# Shaping a minibinder against a beta-lactamase hydrolase-like protein

A phenylalanine sits in a loop of our target, next to a glycine, with a helical patch of leucines and alanines close by. The target is the beta-lactamase hydrolase-like protein phosphatase-like domain-containing protein from Rhodobacterales, and the binder is a 64-residue miniprotein. Every structure and outcome here is a model's prediction, untested by experiment.

Target sequence: MHQESTMDFNRINDRLTVSGQITPEEIAILAEKGFTTIIDNRPDAEIGPEHGSETMAAAAQEAGLAFAYLPIVPGQFTPDLIAEMGRLIDEAEGPVYAYCRSGTRSTTAWALSRAGNLAPEEILKQAAGAGYDLSAIAALLAR

Starting binder: MYYLLVVLNKGGILFVLIEDPEEVEKHDFKEYKLTEVTDKQAEQYPDISKESIDEVYEEYKKSQ

The two are predicted to dock like this:
Amino acid sequence: MHQESTMDFNRINDRLTVSGQITPEEIAILAEKGFTTIIDNRPDAEIGPEHGSETMAAAAQEAGLAFAYLPIVPGQFTPDLIAEMGRLIDEAEGPVYAYCRSGTRSTTAWALSRAGNLAPEEILKQAAGAGYDLSAIAALLAR
Amino acid sequence: MYYLLVVLNKGGILFVLIEDPEEVEKHDFKEYKLTEVTDKQAEQYPDISKESIDEVYEEYKKSQ
């Protein structure tokens, strides 16, 4: 079992791992680890071009990974965003890695996408196992 | 002490972290919930808006 990454590999489940911001160089590591899809949830306005979506997409292409830019404005989760996050995870060829500034937005969008399909307590358990305490939004997960 | 303000509308879900729950009464949110959060939870929620409740209210109005 590999535990020696300098990256924050916050595993939600078999399909999804999340973290805060990563670098283009770290994308090659994700490919080596068997990830097939990167979801960039960090709006370009929050970060310089060296870590913006264009740069990260190029790194993903070079590493043979699918890349999706799905920015999440802090605190704003639209129905289309939630649906697209769920679709990207469900339709990916293999394991998905999603990131934003800290991983919280990525985890929240995933959680909202699972509402109605997983019990709220299971959603919260998977998030907590990855280090994200979403208990304050439990009521939203019960729909 | 912090509160998580959750605002629901047809345009989705808006979250904002606030310190003073009385600020909510200064705005006309029609459907919302306030939940007290711990300091540890508040540190996690920098990625759920810490912008002013006024900025969140302007976004809310666009979906009304």
């Amino acid at each position: 079992m590999h535990q020696e990454s300098t990256m924050d590999f916050n595993r939600i489940n078999d399909r999804l791992t999340v973290s805060g911001q990563i670098t283009p160089e770290e994308i090659a590591i994700l490919a080596e680890k068997g990830f097939t899809t990167i979801i960039d949830n960090r709006p370009d306005a929050e970060i310089g071009p060296e870590h913006g979506s264009e740069t990260m997409a190029a790194a993903a292409q070079e590493a043979g990974l699918a890349f999706a830019y799905l920015p999440i404005v802090p605190g704003q989760f639209t129905p289309d965003l939630i649906a697209e996050m769920g679709r990207l995870i469900d339709e990916a060829e293999g394991p998905v890695y999603a990131y934003c500034r800290s991983g919280t937005r990525s985890t929240t969008a995933w959680a909202l996408s699972r509402a109605g399909n997983l019990a709220p307590e299971e959603i919260l358990k998977q998030a907590a196992g990855a280090g994200y305490d979403l208990s304050a939004i439990a009521a939203l997960l019960a729909r | 002490m912090y509160y998580l303000l959750v605002v629901l509308n047809k345009g989705g879900i808006l979250f904002v972290l606030i310190e003073d729950p009385e600020e909510v009464e200064k705005h006309d949110f029609k459907e919302y919930k306030l939940t007290e959060v711990t300091d540890k939870q508040a540190e996690q929620y920098p990625d759920i808006s810490k912008e002013s409740i006024d900025e969140v209210y302007e976004e809310y109005k666009k979906s009304q």

That phenylalanine is target Phe77. All swaps are in the binder, and every residue numbered above 64 belongs to the target. Each candidate is built on the running best and compared with it.

## Gly11→Leu, Phe15→Ser, Ile48→Val

Phe15, on the binder's second strand, makes a backbone hydrogen bond to target Gly75 and rests against Phe77, Thr108, Ile137 and Leu140. Gly11 grazes Thr78 and Pro79, and Ile48 grazes Pro74 and Gly75. Consider these swaps. Do they raise, lower or preserve binding?

Result: They lower predicted binding, and the binder cannot be placed reliably. Serine probably leaves the ring's hydrophobic site unfilled, though the other swaps may contribute.

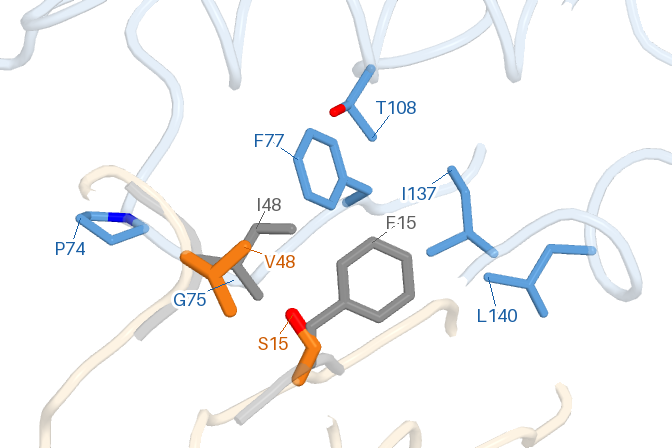
Phe15→Ser and Ile48→Val near target Gly75, Phe77 and Leu140, with old side chains gray, new ones orange and target residues blue. Throughout, dashed lines are the polar contacts of just the one model drawn; the discussion ignores those that don't recur across predictions.

## Gln41→Glu

Gln41, in the binder's second helix, hydrogen bonds to target Asp133 and Ser135. Does glutamate strengthen binding?

Result: No, predicted binding gets much weaker, with no trustworthy placement. Glutamate has nearly the same shape, but it lacks the amide donor and probably repels Asp133.

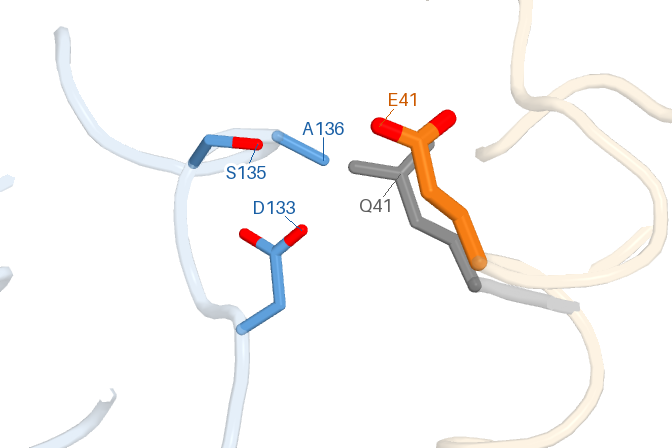
Gln41→Glu beside target Asp133, Ser135 and Ala136.

## Glu22→Lys, Lys33→Ile, Ser49→Thr

Glu22 has no lasting target contact. Lys33, on the third strand, brushes target Ala139, and Ser49 brushes Pro74 and Gly75. Before these go on an order sheet, do they hurt binding?

Result: No, they are predicted to help, and this becomes the running best. Ile33 settles against Ala139 and Leu140, while Lys22 and Thr49 make no stable contact. Binder Leu8 and Glu31 now engage Arg143, and Thr35 bonds to the Ala136 backbone. Better packing along this target helix is a plausible cause, though no swap is isolated.

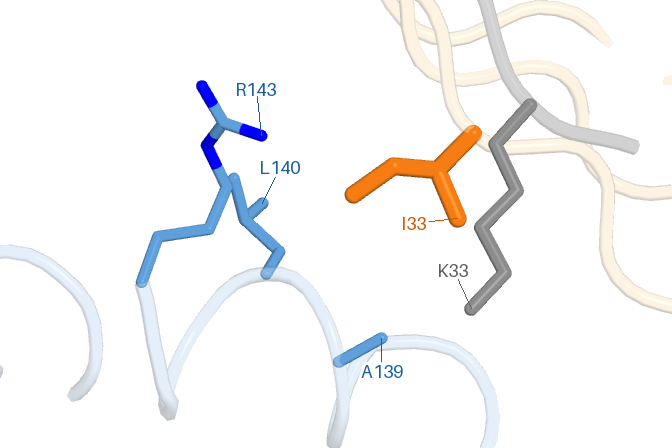
Lys33→Ile beside target Ala139, Leu140 and Arg143.

## Tyr45→Phe, Lys50→Ala

Tyr45, in the second helix, currently leans on target Thr104, and loop residue Lys50 has no regular partner. Tell me whether these swaps affect binding.

Result: They seem to: predicted binding improves, and both are kept. Phe45 lies against Ala136, displacing Thr35 as a partner, and Ala50 skims Pro74 and Gly75. The contacts do not reveal which swap helps.

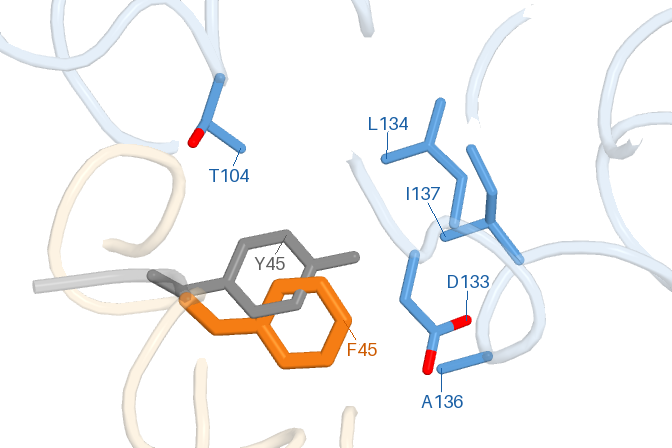
Tyr45→Phe near target Thr104, Asp133 and Ala136.

## Gln44→Tyr, Asp47→Lys, Glu59→Asn

Gln44 bonds to the backbone of target Asp133. Asp47 bonds to Ser102 and forms a salt bridge with Arg105, and Glu59 rests on Gln76. Consider this trio. Does binding rise, fall or hold?

Result: It falls sharply in the model. Tyr44 adds packing on Thr104 and Tyr132, but Lys47 keeps only a backbone bond to Arg105, and Asn59 hardly reaches Gln76. A positive charge facing arginine is the likeliest culprit.

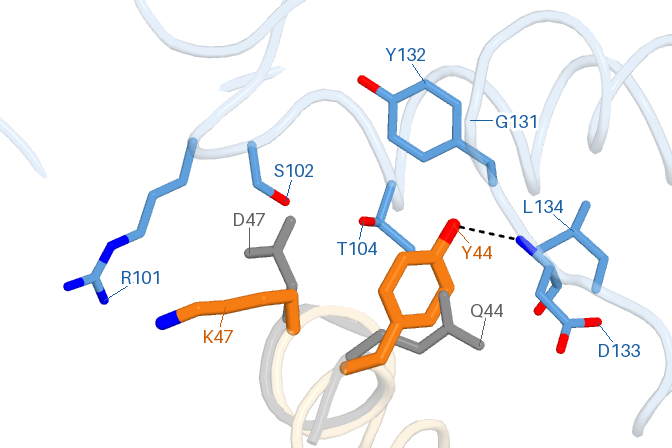
Asp47→Lys and Gln44→Tyr near target Arg101, Ser102, Tyr132 and Asp133.

## Ile33→Glu

Binder Ile33 covers target Ala139 and Leu140. Does glutamate here strengthen binding?

Result: No, computed binding gets far weaker. Glu33 only grazes Ala139, while binder Leu8 leaves Arg143 and Phe15 leaves Thr108. In this setting, the swap appears to give up hydrophobic contact without winning a partner for its charge.

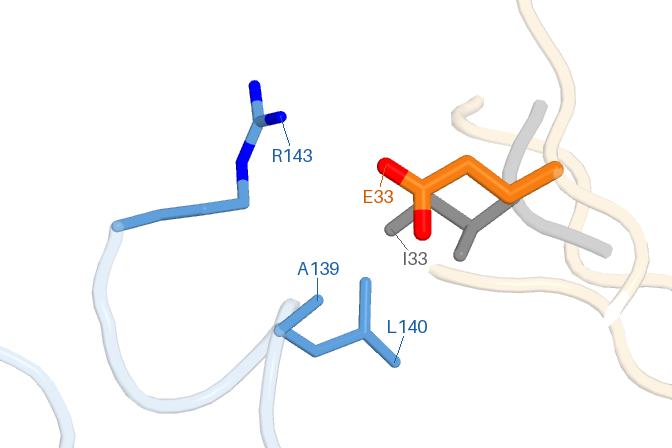
Ile33→Glu beside target Ala139, Leu140 and Arg143.

## Gln41→Arg, Ala50→Leu, Glu59→Asp

Gln41 bonds to target Ser135, Ala50 skims Pro74 and Gly75, and Glu59 lies against Gln76. Before anyone orders this candidate, do the swaps hurt?

Result: Yes, predicted binding suffers badly, and the placement is uncertain. Arginine might seem a match for nearby Asp133, but it may be too long for this spot. Either companion could also be responsible.

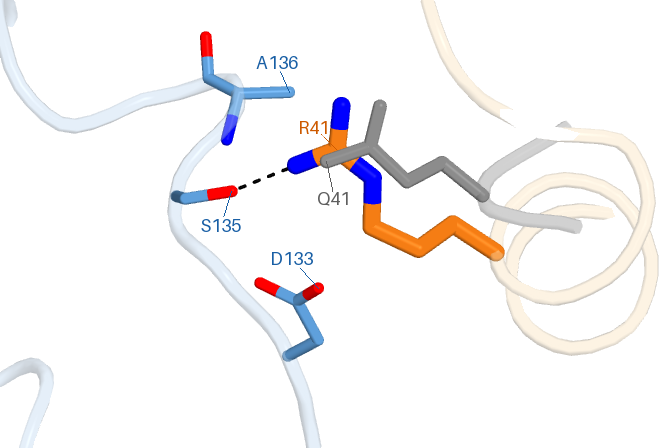
Gln41→Arg beside target Asp133, Ser135 and Ala136.

## Val6→Ala

Val6, on the binder's first strand, touches target Leu140. Tell me whether trimming it affects binding.

Result: It seems to: predicted binding improves, giving a new running best. Ala6 still touches Leu140, while packing is lost between Phe15 and Thr108 and between Gln44 and Asp133. These contacts do not explain the gain.

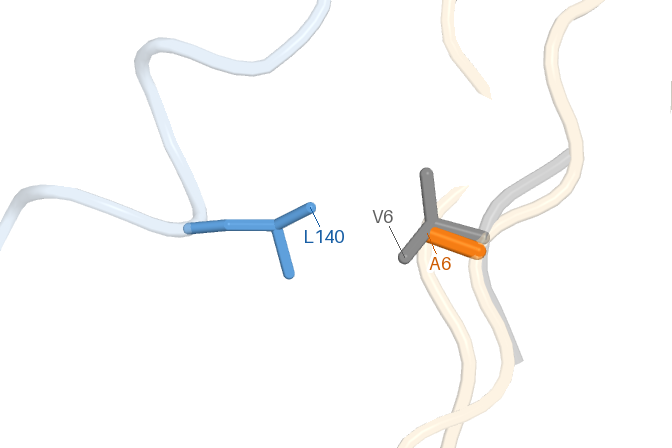
Val6→Ala beside target Leu140.

## Leu4→Met, Lys10→Glu, Ile48→Gly

Leu4 meets target Ala136, and Lys10 brushes Pro79. Ile48 now nestles against Phe77, Thr104 and Arg105, with a backbone bond to Gly75. Consider these swaps. Do they raise, lower or preserve binding?

Result: They lower it in the prediction. Gly48 keeps the backbone bond but has no side chain to pack, Met4 loses Ala136, and Glu10 still brushes Pro79. The gap at position 48 probably matters, and glycine may also loosen the helix.

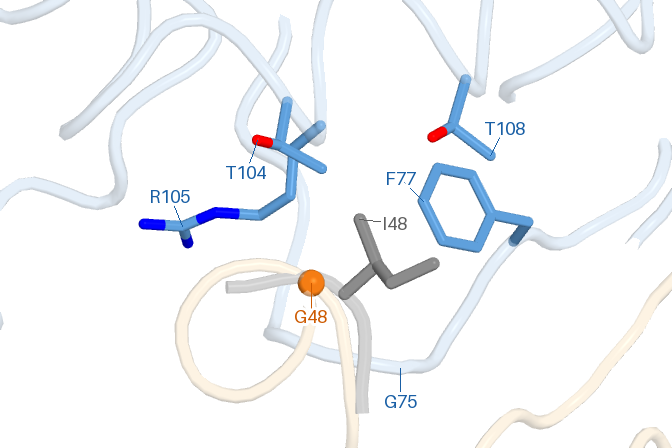
Ile48→Gly near target Gly75, Phe77, Thr104 and Arg105.

## Leu4→Lys, Val37→Phe, Ala50→Pro

Leu4 rests on target Ala136, which Val37 only just reaches, and Ala50 skims Pro74 and Gly75. Do these swaps strengthen binding?

Result: No, predicted binding gets much weaker, and no dependable arrangement emerges. A charge and a large ring may crowd Ala136, or proline may distort the binder's loop.

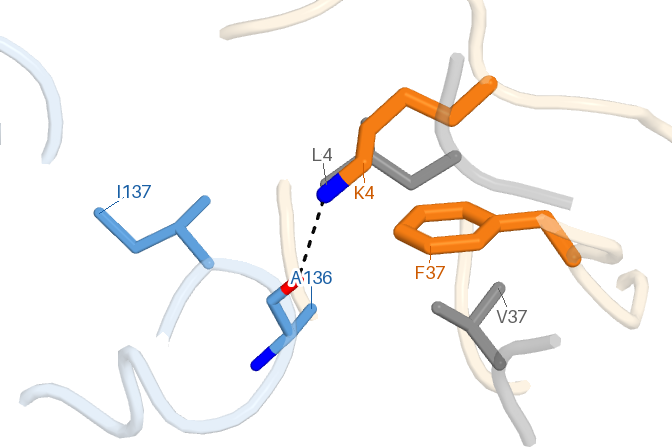
Leu4→Lys and Val37→Phe near target Ala136 and Ile137.

## Lys10→Pro

Lys10, in the loop between the binder's first two strands, makes glancing contact with target Pro79. Before we order proline here, does it hurt?

Result: Yes, modelled binding suffers. Pro10 makes the same glancing contact, so the interface offers no explanation. Proline's rigid backbone may suit this turn poorly.

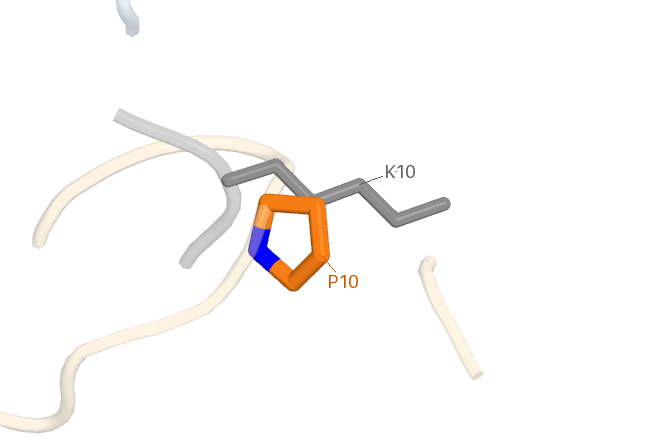
Lys10→Pro, with no target residue near enough to be drawn.

## Ile33→Glu, Phe45→Tyr, Pro46→Lys

Ile33 covers target Ala139 and Leu140, Phe45 lies on Ala136, and Pro46 has no lasting contact. Tell me whether these swaps affect binding.

Result: They seem to: predicted binding improves, and all three are carried forward. Glu33 now packs on Ala139 and forms a salt bridge with Arg143. Tyr45 hydrogen bonds to the backbones of Asp133 and Ala136, Thr35 regains its bond to Ala136, and Lys46 finds no stable partner.

Glu33 alone was costly earlier, when it lacked this salt bridge. Its value apparently depends on its surroundings, which now also include Ala6, so no single swap earns the credit.

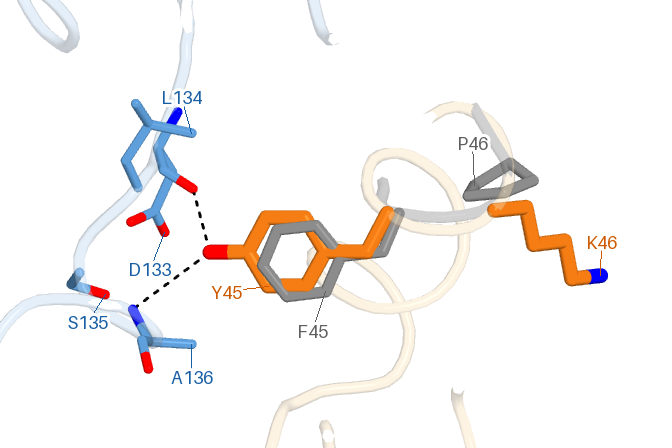
Phe45→Tyr and Pro46→Lys near target Asp133, Leu134, Ser135 and Ala136.

## Leu14→Pro, Asp47→Tyr

Leu14, on the second strand, lies against target Gln76. Asp47 forms salt bridges with Arg101 and Arg105 and hydrogen bonds to Ser102. Consider this pair. Does binding rise, fall or hold?

Result: It is predicted to fall steeply. Tyr47 packs on Arg101 and Ser102 but cannot form salt bridges. Pro14 leaves Gln76, and neighboring Phe15 loses its backbone bond to Gly75. Both lost charge pairing and a distorted strand are plausible causes.

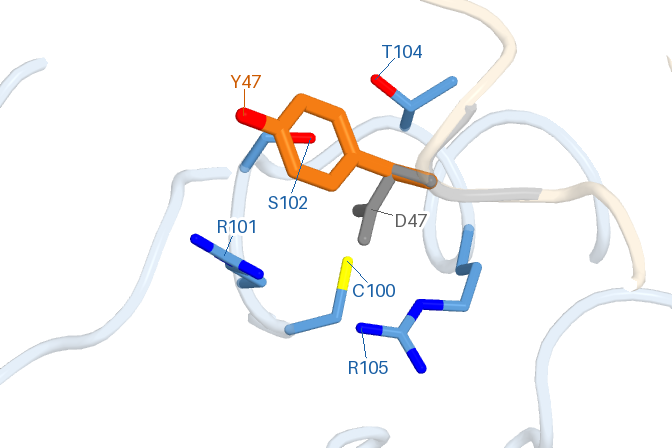
Asp47→Tyr beside target Arg101, Ser102 and Arg105.

## Phe15→Lys, Asp47→Glu

Phe15 sits against target Phe77, Ile137 and Leu140, and Asp47 engages Arg101, Ser102 and Arg105. Do these swaps strengthen binding?

Result: No, computed binding gets far weaker. Lys15 keeps Phe77 and the Gly75 backbone bond but loses Ile137 and Leu140. Glu47 retains the salt bridges yet loses Ser102. A charge in the hydrophobic site probably costs most, though the longer acid may also fit poorly.

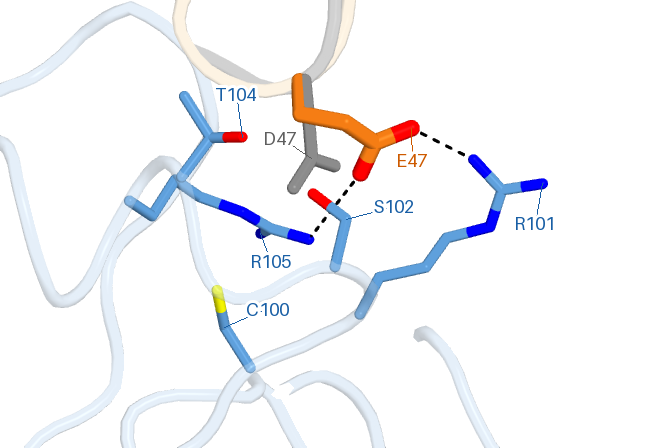
Asp47→Glu beside target Arg101, Ser102 and Arg105.

## Gln44→Tyr

Gln44 rests on target Thr104 and Tyr132 and bonds to the Asp133 backbone. Before tyrosine goes on the order sheet, does it hurt on its own?

Result: Yes, predicted binding suffers. Tyr44 keeps Thr104 and the backbone bond but shifts its packing from Tyr132 to Asp133, where binder Tyr45 loses its own packing. The ring may crowd its neighbor, a cost that new contacts from Leu4 and Glu33 apparently do not repay.

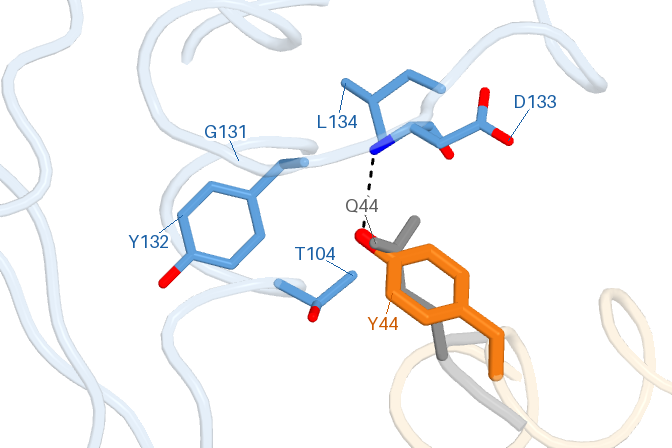
Gln44→Tyr near target Thr104, Tyr132 and Asp133.

## Ala6→Val, Ala50→Phe

Ala6 touches target Leu140, and Ala50 skims Pro74 and Gly75. Tell me whether enlarging both affects binding.

Result: It doesn't appear to in the model, and neither swap is kept. Val6 still touches Leu140, and Phe50 settles on Gly75 and Gln76. Binder Gly11 and Glu59 gain bonds to Gln76, but Phe15 loses Ile137. Since alanine was favored at position 6 earlier, opposing effects may cancel.

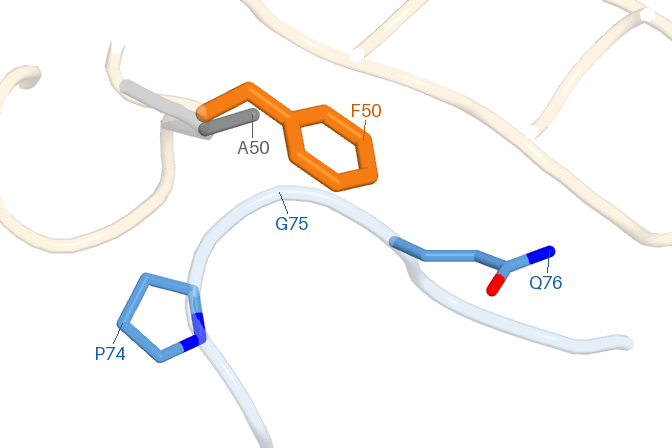
Ala50→Phe beside target Pro74, Gly75 and Gln76.

## Thr35→Ala

Thr35, on the third strand, packs against target Ala136 and bonds to its backbone. Consider alanine. Does it raise, lower or preserve binding?

Result: It preserves predicted binding, so the running best stands. Ala35 keeps the packing without the bond, and Glu33 gains contact with Leu140. The hydroxyl seems to add little.

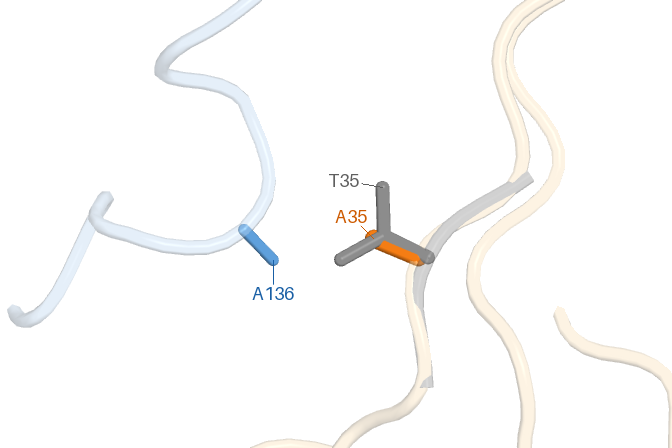
Thr35→Ala beside target Ala136.

## Ile13→Tyr, Tyr45→Leu

Ile13 pairs its backbone with target Phe77 and packs on Leu112 and Leu140. Tyr45 bonds to the backbones of Asp133 and Ala136. Do these swaps strengthen binding?

Result: No, predicted binding stays about the same, and neither is adopted. Tyr13 keeps isoleucine's contacts, while Leu45 only grazes Ala136, which Leu4 now meets. Either Tyr45's bonds are dispensable or the other changes offset their loss.

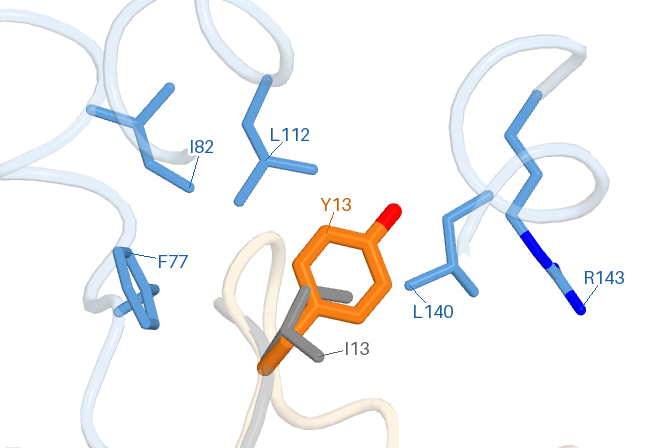
Ile13→Tyr near target Phe77, Leu112 and Leu140.

## Leu8→Arg, Phe15→Tyr, Thr49→Leu

Leu8 lies along target Arg143, Phe15 sits against Phe77, Ile137 and Leu140, and Thr49 brushes Pro74 and Gly75. Before we order this candidate, do the swaps hurt?

Result: Yes, predicted binding suffers greatly, and the model cannot settle on a placement. Arg8 may repel Arg143, and Tyr15 may bury a hydroxyl among nonpolar groups, but the effects cannot be separated.

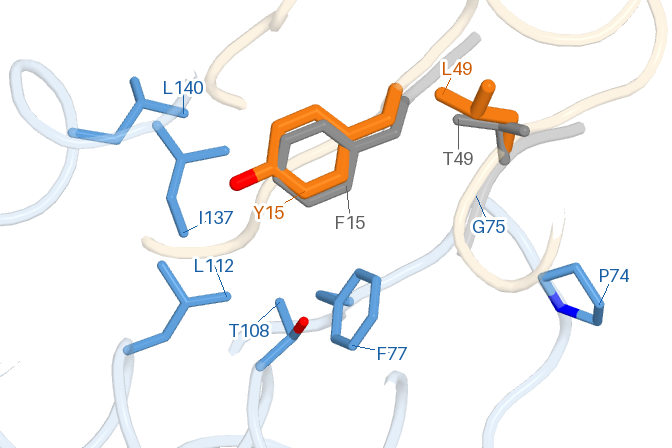
Phe15→Tyr and Thr49→Leu near target Gly75, Phe77, Ile137 and Leu140.

## The best design and what the target wants

The overall best is the candidate that brings in Glu33, Tyr45 and Lys46 together. It differs from the start by Val6→Ala, Glu22→Lys, Lys33→Glu, Pro46→Lys, Ser49→Thr and Lys50→Ala. Its interface is modelled with confidence, and its predicted binding is far better than the start's.

Best binder: MYYLLAVLNKGGILFVLIEDPKEVEKHDFKEYELTEVTDKQAEQYKDITAESIDEVYEEYKKSQ

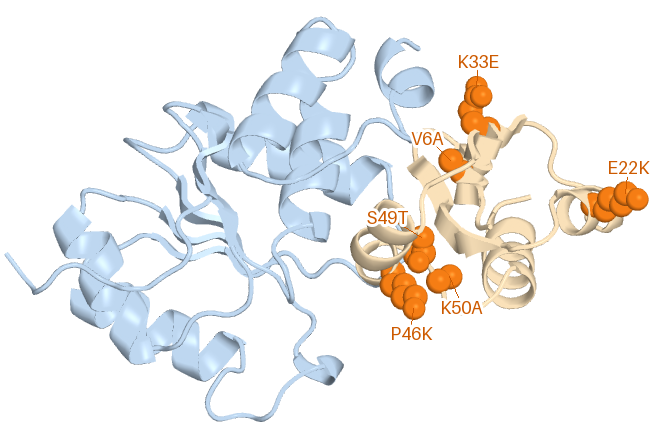
The whole final complex, with the target pale blue, the binder pale orange and side chains that differ from the start as orange spheres.

The predictions favor a hydrophobic center held by backbone hydrogen bonds to target Gly75 and Phe77. Binder Phe15 and Ile48 pack around Phe77, position 13 offers a bulky side chain to Leu112 and Leu140, and a small alanine suits position 6.

Around that center they favor matched polar groups: Asp47 for target Arg101, Ser102 and Arg105, and neutral glutamines at 41 and 44 beside Asp133. Leu8 and Glu31 meet Arg143, and Glu33 appears useful only when it reaches that arginine too. Positions 35, 45 and 50 seem more forgiving.

The clearest things to avoid, each predicted to weaken binding alone, are glutamate at 41, tyrosine at 44, proline at 10 and an unpaired glutamate at 33. Candidates that replace Phe15 or Asp47, or shrink Ile48, also fare worse every time, though always alongside other swaps.